Biochemist: How does a nanobody grip a surface that mixes greasy rings with acidic and amide groups, which need new hydrogen-bond partners when water is displaced? That is the problem posed by this bacterial glutamine amidotransferase domain-containing protein.

Target: METKKTIAIINDPQVTLGSIQPNDIDQIFAWEIDWKSLSPKDNYIVLGGHMGAYDTEEFPYLTSEKKWLRKVIPLGTKILGICLGAQLIADAMGGKAYLSDEIEFGFKKLEFHNNYDFLSKFENLSVFVWHRDTFTLPPDAELIATSEFPQIFKLFNTFALQFHPEITKELFDIWYNNDISKKELSKFNISQVRTHLANNEELIANGMNKLYEDWKNLKL

Starting nanobody: QVQLVESGGGLVQAGGSLRLSCAASGFDNIAPVMGWYRQAPGKQRELVAAIAYYGKTEYADFVKGRFTISRGNAKNTVYLQMNSLSVEDTAVYYCATGNGRSFDLDGMDYWGQGTQVTVSS

Backbone model:
Amino acid sequence: METKKTIAIINDPQVTLGSIQPNDIDQIFAWEIDWKSLSPKDNYIVLGGHMGAYDTEEFPYLTSEKKWLRKVIPLGTKILGICLGAQLIADAMGGKAYLSDEIEFGFKKLEFHNNYDFLSKFENLSVFVWHRDTFTLPPDAELIATSEFPQIFKLFNTFALQFHPEITKELFDIWYNNDISKKELSKFNISQVRTHLANNEELIANGMNKLYEDWKNLKL
Amino acid sequence: QVQLVESGGGLVQAGGSLRLSCAASGFDNIAPVMGWYRQAPGKQRELVAAIAYYGKTEYADFVKGRFTISRGNAKNTVYLQMNSLSVEDTAVYYCATGNGRSFDLDGMDYWGQGTQVTVSS
Repeated sequence: METKKTIAIINDPQVTLGSIQPNDIDQIFAWEIDWKSLSPKDNYIVLGGHMGAYDTEEFPYLTSEKKWLRKVIPLGTKILGICLGAQLIADAMGGKAYLSDEIEFGFKKLEFHNNYDFLSKFENLSVFVWHRDTFTLPPDAELIATSEFPQIFKLFNTFALQFHPEITKELFDIWYNNDISKKELSKFNISQVRTHLANNEELIANGMNKLYEDWKNLKL
Repeated sequence: QVQLVESGGGLVQAGGSLRLSCAASGFDNIAPVMGWYRQAPGKQRELVAAIAYYGKTEYADFVKGRFTISRGNAKNTVYLQMNSLSVEDTAVYYCATGNGRSFDLDGMDYWGQGTQVTVSS
């Protein structure tokens, strides 16, 4: 049986796979990759980062990444975008990534507008959100779930998730432990979030691993 | 725990060269920024050069093209090639890294013990 590779595209060295099992996932770094070497027949996970999808002067690799997304998404490449990855997909495909007036942070229940089996576990779970950037949907995108912002959309064989299904306590601590994050989140109850992550570590990890396995096996 | 270990310092005559090396251990990930800072006796610690994981660099004005920073992401190593050294370059040189995007001294979370560079006339 020929198996497609799954490749994780890392946009920020501190935003990694988290609870996603890496035993069959190759990792590549967006700032080093030869985008022409990437097969549109492989599966991709586009991970998050601290930058905005529009920060292309400081992070010029985001321009190349969006160009690659514009090429492969219409070809039917199977892609799962997470956080910045979702924003990059939206921005590349005719939506617009932008800085919103509000930070959305914490565990939130999503409102689902459509059903996909591999996403069904999130219909009854609170998911971890942490973003100030958001996006408008690309043309012809299917909006699947929302909070106060778009949270899940589908376009061709690509699914984009604004929230962080891969979160762990360790990843959260890495992301939080700097002056910018502490100032940004000063009005939120960080201890409560840490406690929730610690108490639900296995549930969150099992949810992410089931998401990955179901997504990988999707027949599109 | 993150630990940074500098090497390559020493005594050199003016006009000479040194290559500083630093290895960071205890990181699970590629360090976002790594840099070299120096402190001469009685002076404040100051940026010499810094480099981001994606290759963007910053140099202090006093470097004037004499120094070159580079890094190896796989092992979180950072190097400083120092050419055309003068007596004014005499200082303790510190390797540092941080979680943020800033090259500024205030943005560094982890520091090495420092290595002495002494430039004799």

Structural biologist: Every structure and outcome here is computed, with no measured affinity behind it.

Biochemist: What do Y53W and Y54W in the nanobody's CDR2 loop do together with R101N in CDR3?

Structural biologist: That variant is predicted to bind more weakly. Originally, Y53 hydrogen-bonds to target N11, W31 and Y61, Y54 to target E58, and R101 rests against target H50. The variant cannot be placed reliably, so its contacts are unknown and no single substitution takes the blame.

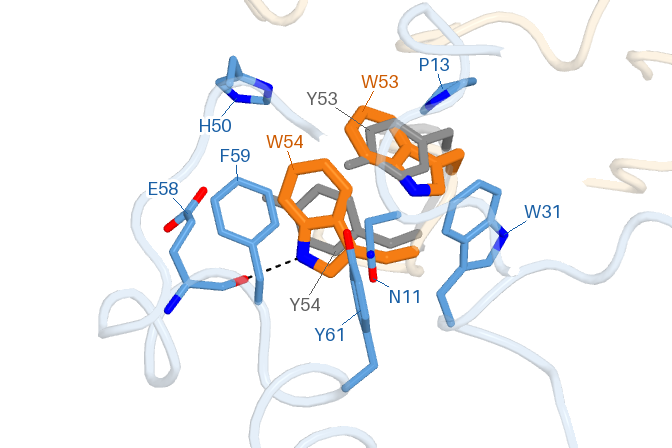
Y53W and Y54W near target W31, E58 and Y61, with old side chains gray, new ones orange and target residues blue. Dashes in these pictures mark polar contacts in a single prediction; the text counts only contacts that most of the models share.

Biochemist: And I30L in CDR1, with Y53F and CDR3's N99S?

Structural biologist: It comes out behind the start in the prediction. I30 normally sits against target P13 and F29, and phenylalanine lacks Y53's hydrogen-bonding hydroxyl. Altered shape or lost polarity could matter, but the pose is too uncertain to tell.

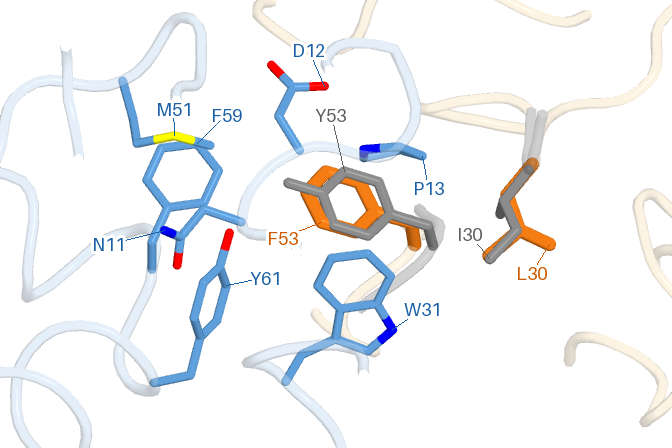
Y53F and I30L beside target P13, W31 and Y61.

Biochemist: What about N99S alone?

Structural biologist: Predicted binding is essentially unchanged, so the start remains the current lead. Asparagine grazes target Q14, and serine only brushes Q14 and N177. That points toward the other substitutions in the previous variant.

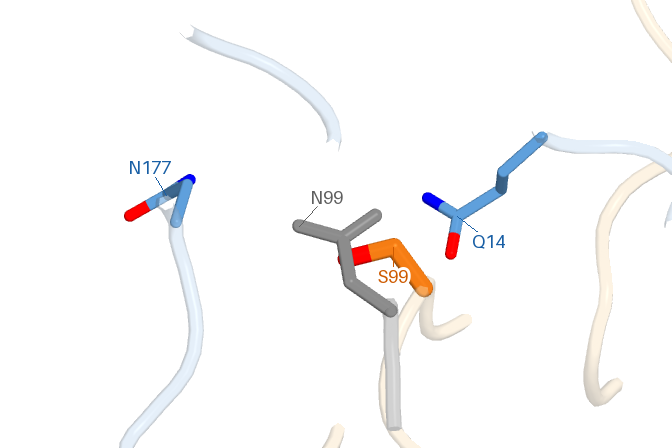
N99S near target Q14 and N177.

Biochemist: How does D28T in CDR1 fare?

Structural biologist: It is predicted to bind more tightly and becomes the current lead. Neither residue holds a steady target contact, though the binder's N99 gains a backbone hydrogen bond to target Q14. Shedding a negative charge near an acidic surface may help.

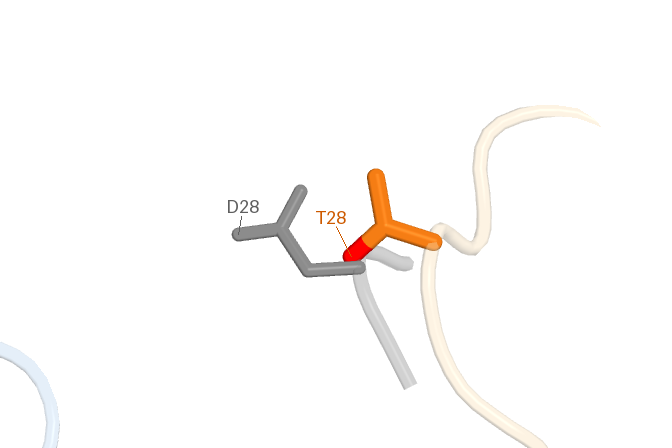
D28T, with no target residue close enough to draw.

Biochemist: With T28 in place, what does R101L do?

Structural biologist: The variant falls behind in the prediction. In the current lead, arginine hydrogen-bonds to target Q14 and H50 and leans on the latter. Leucine's side chain cannot form those bonds, a plausible cost, although no dependable pose emerges.

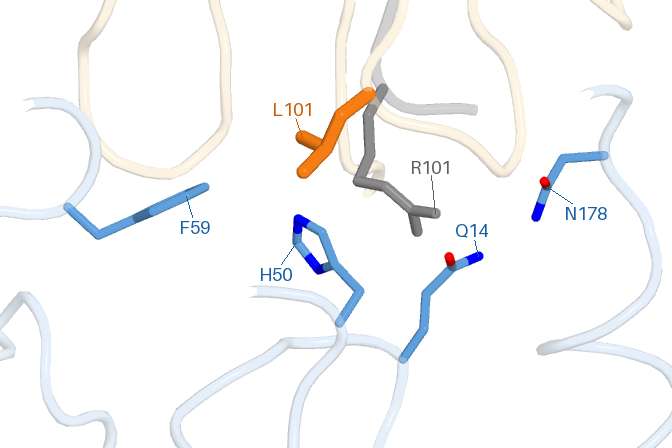
R101L near target Q14, H50 and F59.

Biochemist: And R101Y?

Structural biologist: This one comes out ahead in the prediction and is carried forward. Tyrosine gives up arginine's hydrogen bonds but stays against target H50, while touching and hydrogen-bonding to target D12. A flat ring with a polar tip seems to suit that histidine and carboxylate pair.

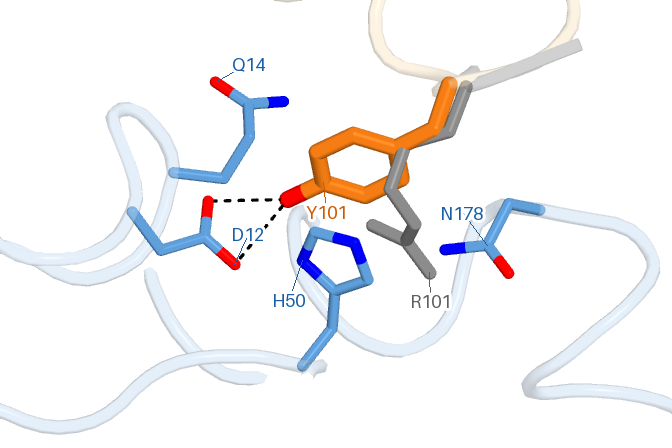
R101Y beside target D12, Q14 and H50.

Biochemist: What happens with Y101T?

Structural biologist: It is predicted to bind far more weakly. Threonine still meets target H50 but loses D12, presumably because its hydroxyl cannot reach as far. The binder's Y53 regains a hydrogen bond to the target's N11 backbone, evidently too little to compensate.

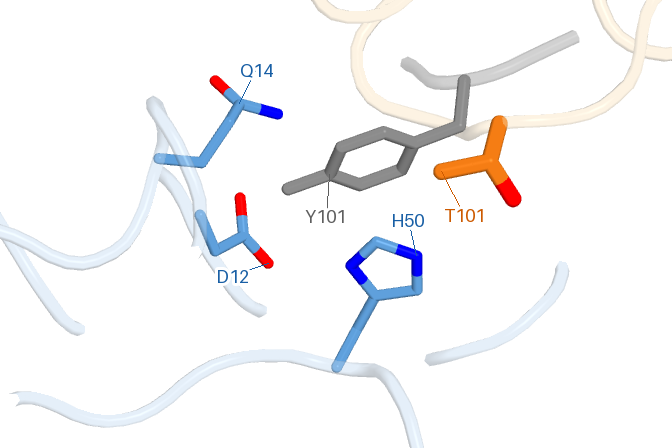
Y101T with target D12, Q14 and H50.

Biochemist: Suppose N29Y in CDR1 is combined with Y53F and CDR3's S102G?

Structural biologist: The prediction puts that behind the current lead. N29's glancing contacts give way to Y29 lying against target P13, Q14 and I174, and binder Y101 gains a hydrogen bond to Q14. Position 102 has no lasting contact either way. F53, however, loses the hydrogen bond to target Y61, a likely cost that this combination cannot isolate.

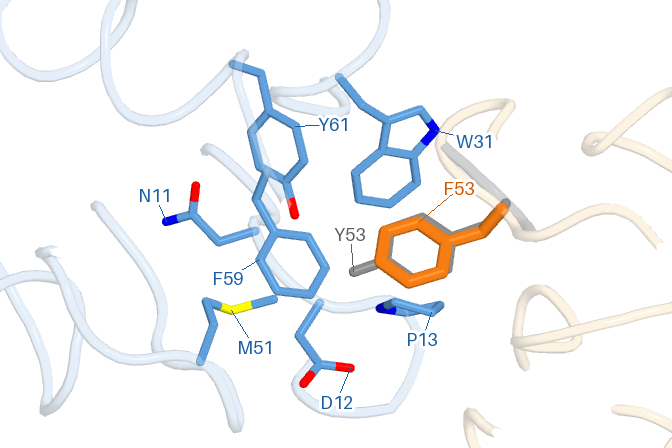
Y53F among target P13, W31 and Y61.

Biochemist: What about Y53R?

Structural biologist: It comes out far behind in the prediction. Tyrosine's ring lies against target P13 and W31, and a flexible, charged arginine probably suits those nonpolar faces poorly. Without a trustworthy pose, that remains an inference.

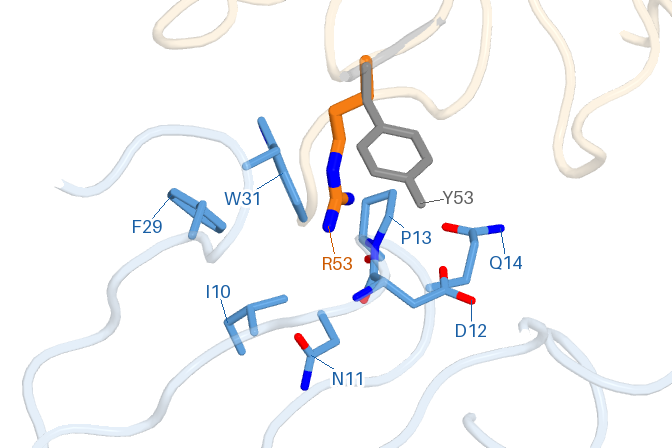
Y53R laid onto the earlier design's pose, near target P13, F29 and W31.

Biochemist: And N29Y and Y53W, with G107D in CDR3?

Structural biologist: That variant is predicted to bind more tightly, and all three substitutions enter the current lead. W53 loses the backbone hydrogen bond to target W31 but keeps the P13 and W31 packing and the Y61 hydrogen bond, while its larger ring reaches target H50 and F59. Y29 settles against target Q14 and I174. Elsewhere, binder P32 meets target P13, and Y101 adds contacts with target Q14 and N178. D107 lies near target D179, a potentially repulsive pairing, so the credit belongs only to the set.

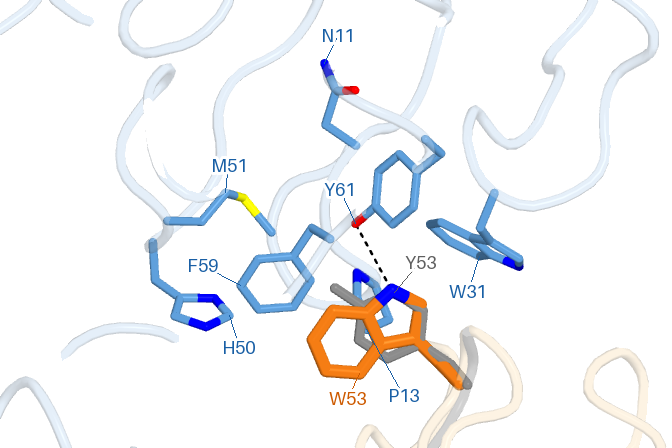
Y53W among target W31, H50, F59 and Y61.

Biochemist: From there, what does W53F do?

Structural biologist: Weaker binding is predicted. Phenylalanine keeps target P13 and W31 and recovers the backbone hydrogen bond, but loses H50, F59 and Y61. This suggests that tryptophan's breadth, its ring NH, or both contribute.

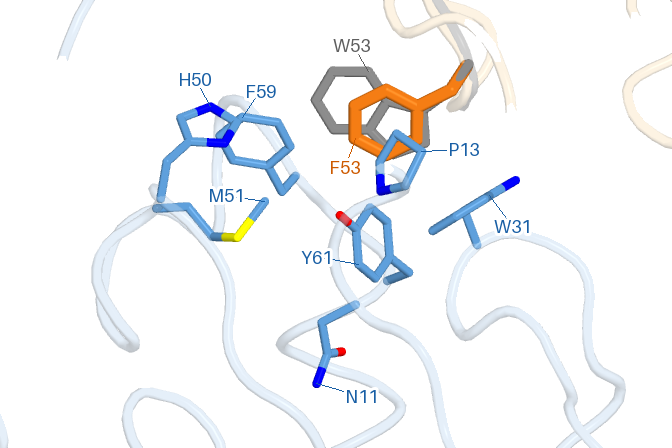
W53F near target P13, W31, H50 and F59.

Biochemist: And W53F together with N99G and D107G?

Structural biologist: The variant lands far behind in the prediction. F53 sheds the same contacts as before. G99 adds a backbone hydrogen bond to target N178, and G107 removes the like-charge pairing, yet binder Y101 and S102 lose their backbone bonds to target D179, and Y101 leaves N178. The extra glycines may loosen CDR3, though their effects cannot be separated.

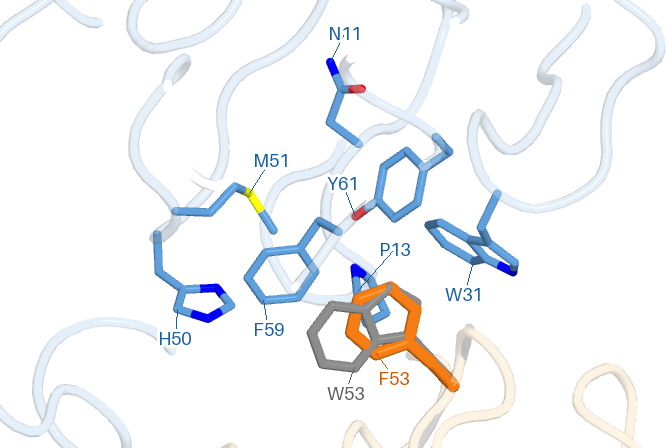
W53F in the combined variant, with target W31, F59 and Y61.

Biochemist: How about G100N in CDR3?

Structural biologist: It is predicted to bind more weakly. Glycine only skims target Q14, N178 and D179. Asparagine presses against N178, but neighbouring binder Y101 loses its hold on target N178, D179 and I180. The added side chain seems to displace a more useful one.

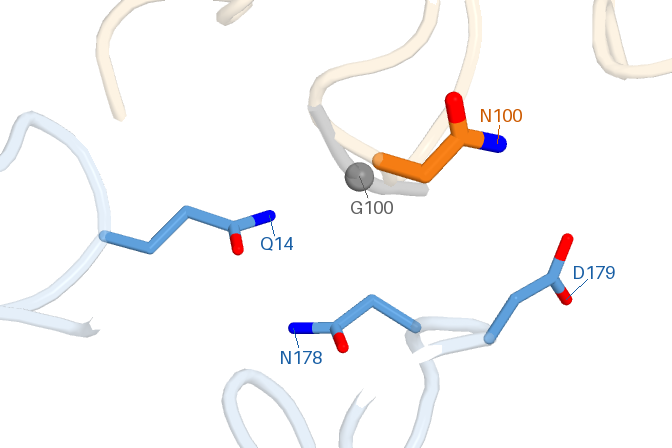
G100N beside target Q14, N178 and D179.

Biochemist: What does W53T do?

Structural biologist: The prediction places it far behind the current lead. Of tryptophan's partners, threonine retains only target W31, and binder Y54 also loses its packing and hydrogen bond with target E58. A large ring here may help position its neighbour.

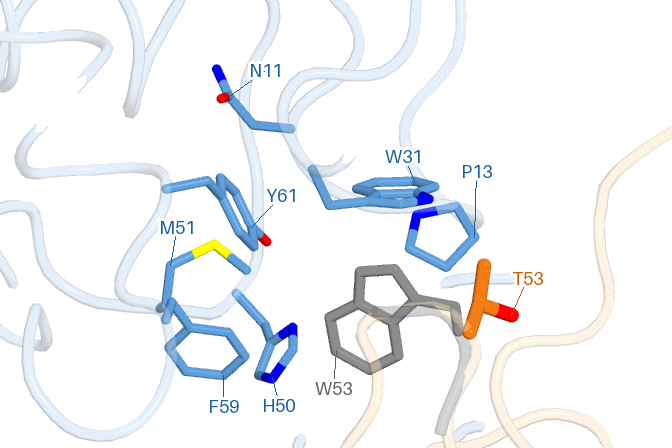
W53T among target P13, W31, F59 and Y61.

Biochemist: Which design ranks highest overall?

Structural biologist: The one carrying D28T, N29Y, Y53W, R101Y and G107D. It is predicted to bind far more tightly than the start, with a confidently modelled interface.

Its sequence: QVQLVESGGGLVQAGGSLRLSCAASGFTYIAPVMGWYRQAPGKQRELVAAIAWYGKTEYADFVKGRFTISRGNAKNTVYLQMNSLSVEDTAVYYCATGNGYSFDLDDMDYWGQGTQVTVSS

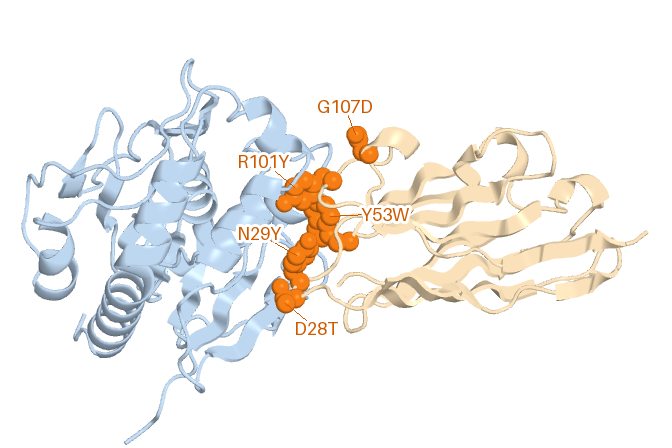
The final complex, with the target pale blue, the binder pale orange and side chains that differ from the start as orange spheres.

Biochemist: So what does this target want from a binder?

Structural biologist: The predictions favor aromatic side chains that also hydrogen-bond: tryptophan at binder position 53, spanning target P13, W31, H50, F59 and Y61, and tyrosine at 101, reaching target D12, Q14 and H50. Binder Y54 engages target E58 and nearby rings, K56 forms a salt bridge with E58, and Y29, I30 and P32 add packing, though none of these is varied alone. Neutral threonine is preferred to aspartate at 28, where it hydrogen-bonds to target E170 in the final model. Glycine at 100 appears to let CDR3's backbone meet target D179.

They disfavor threonine, arginine or phenylalanine at 53, leucine or threonine at 101, and CDR3 substitutions that gain a local contact while costing Y101 its own.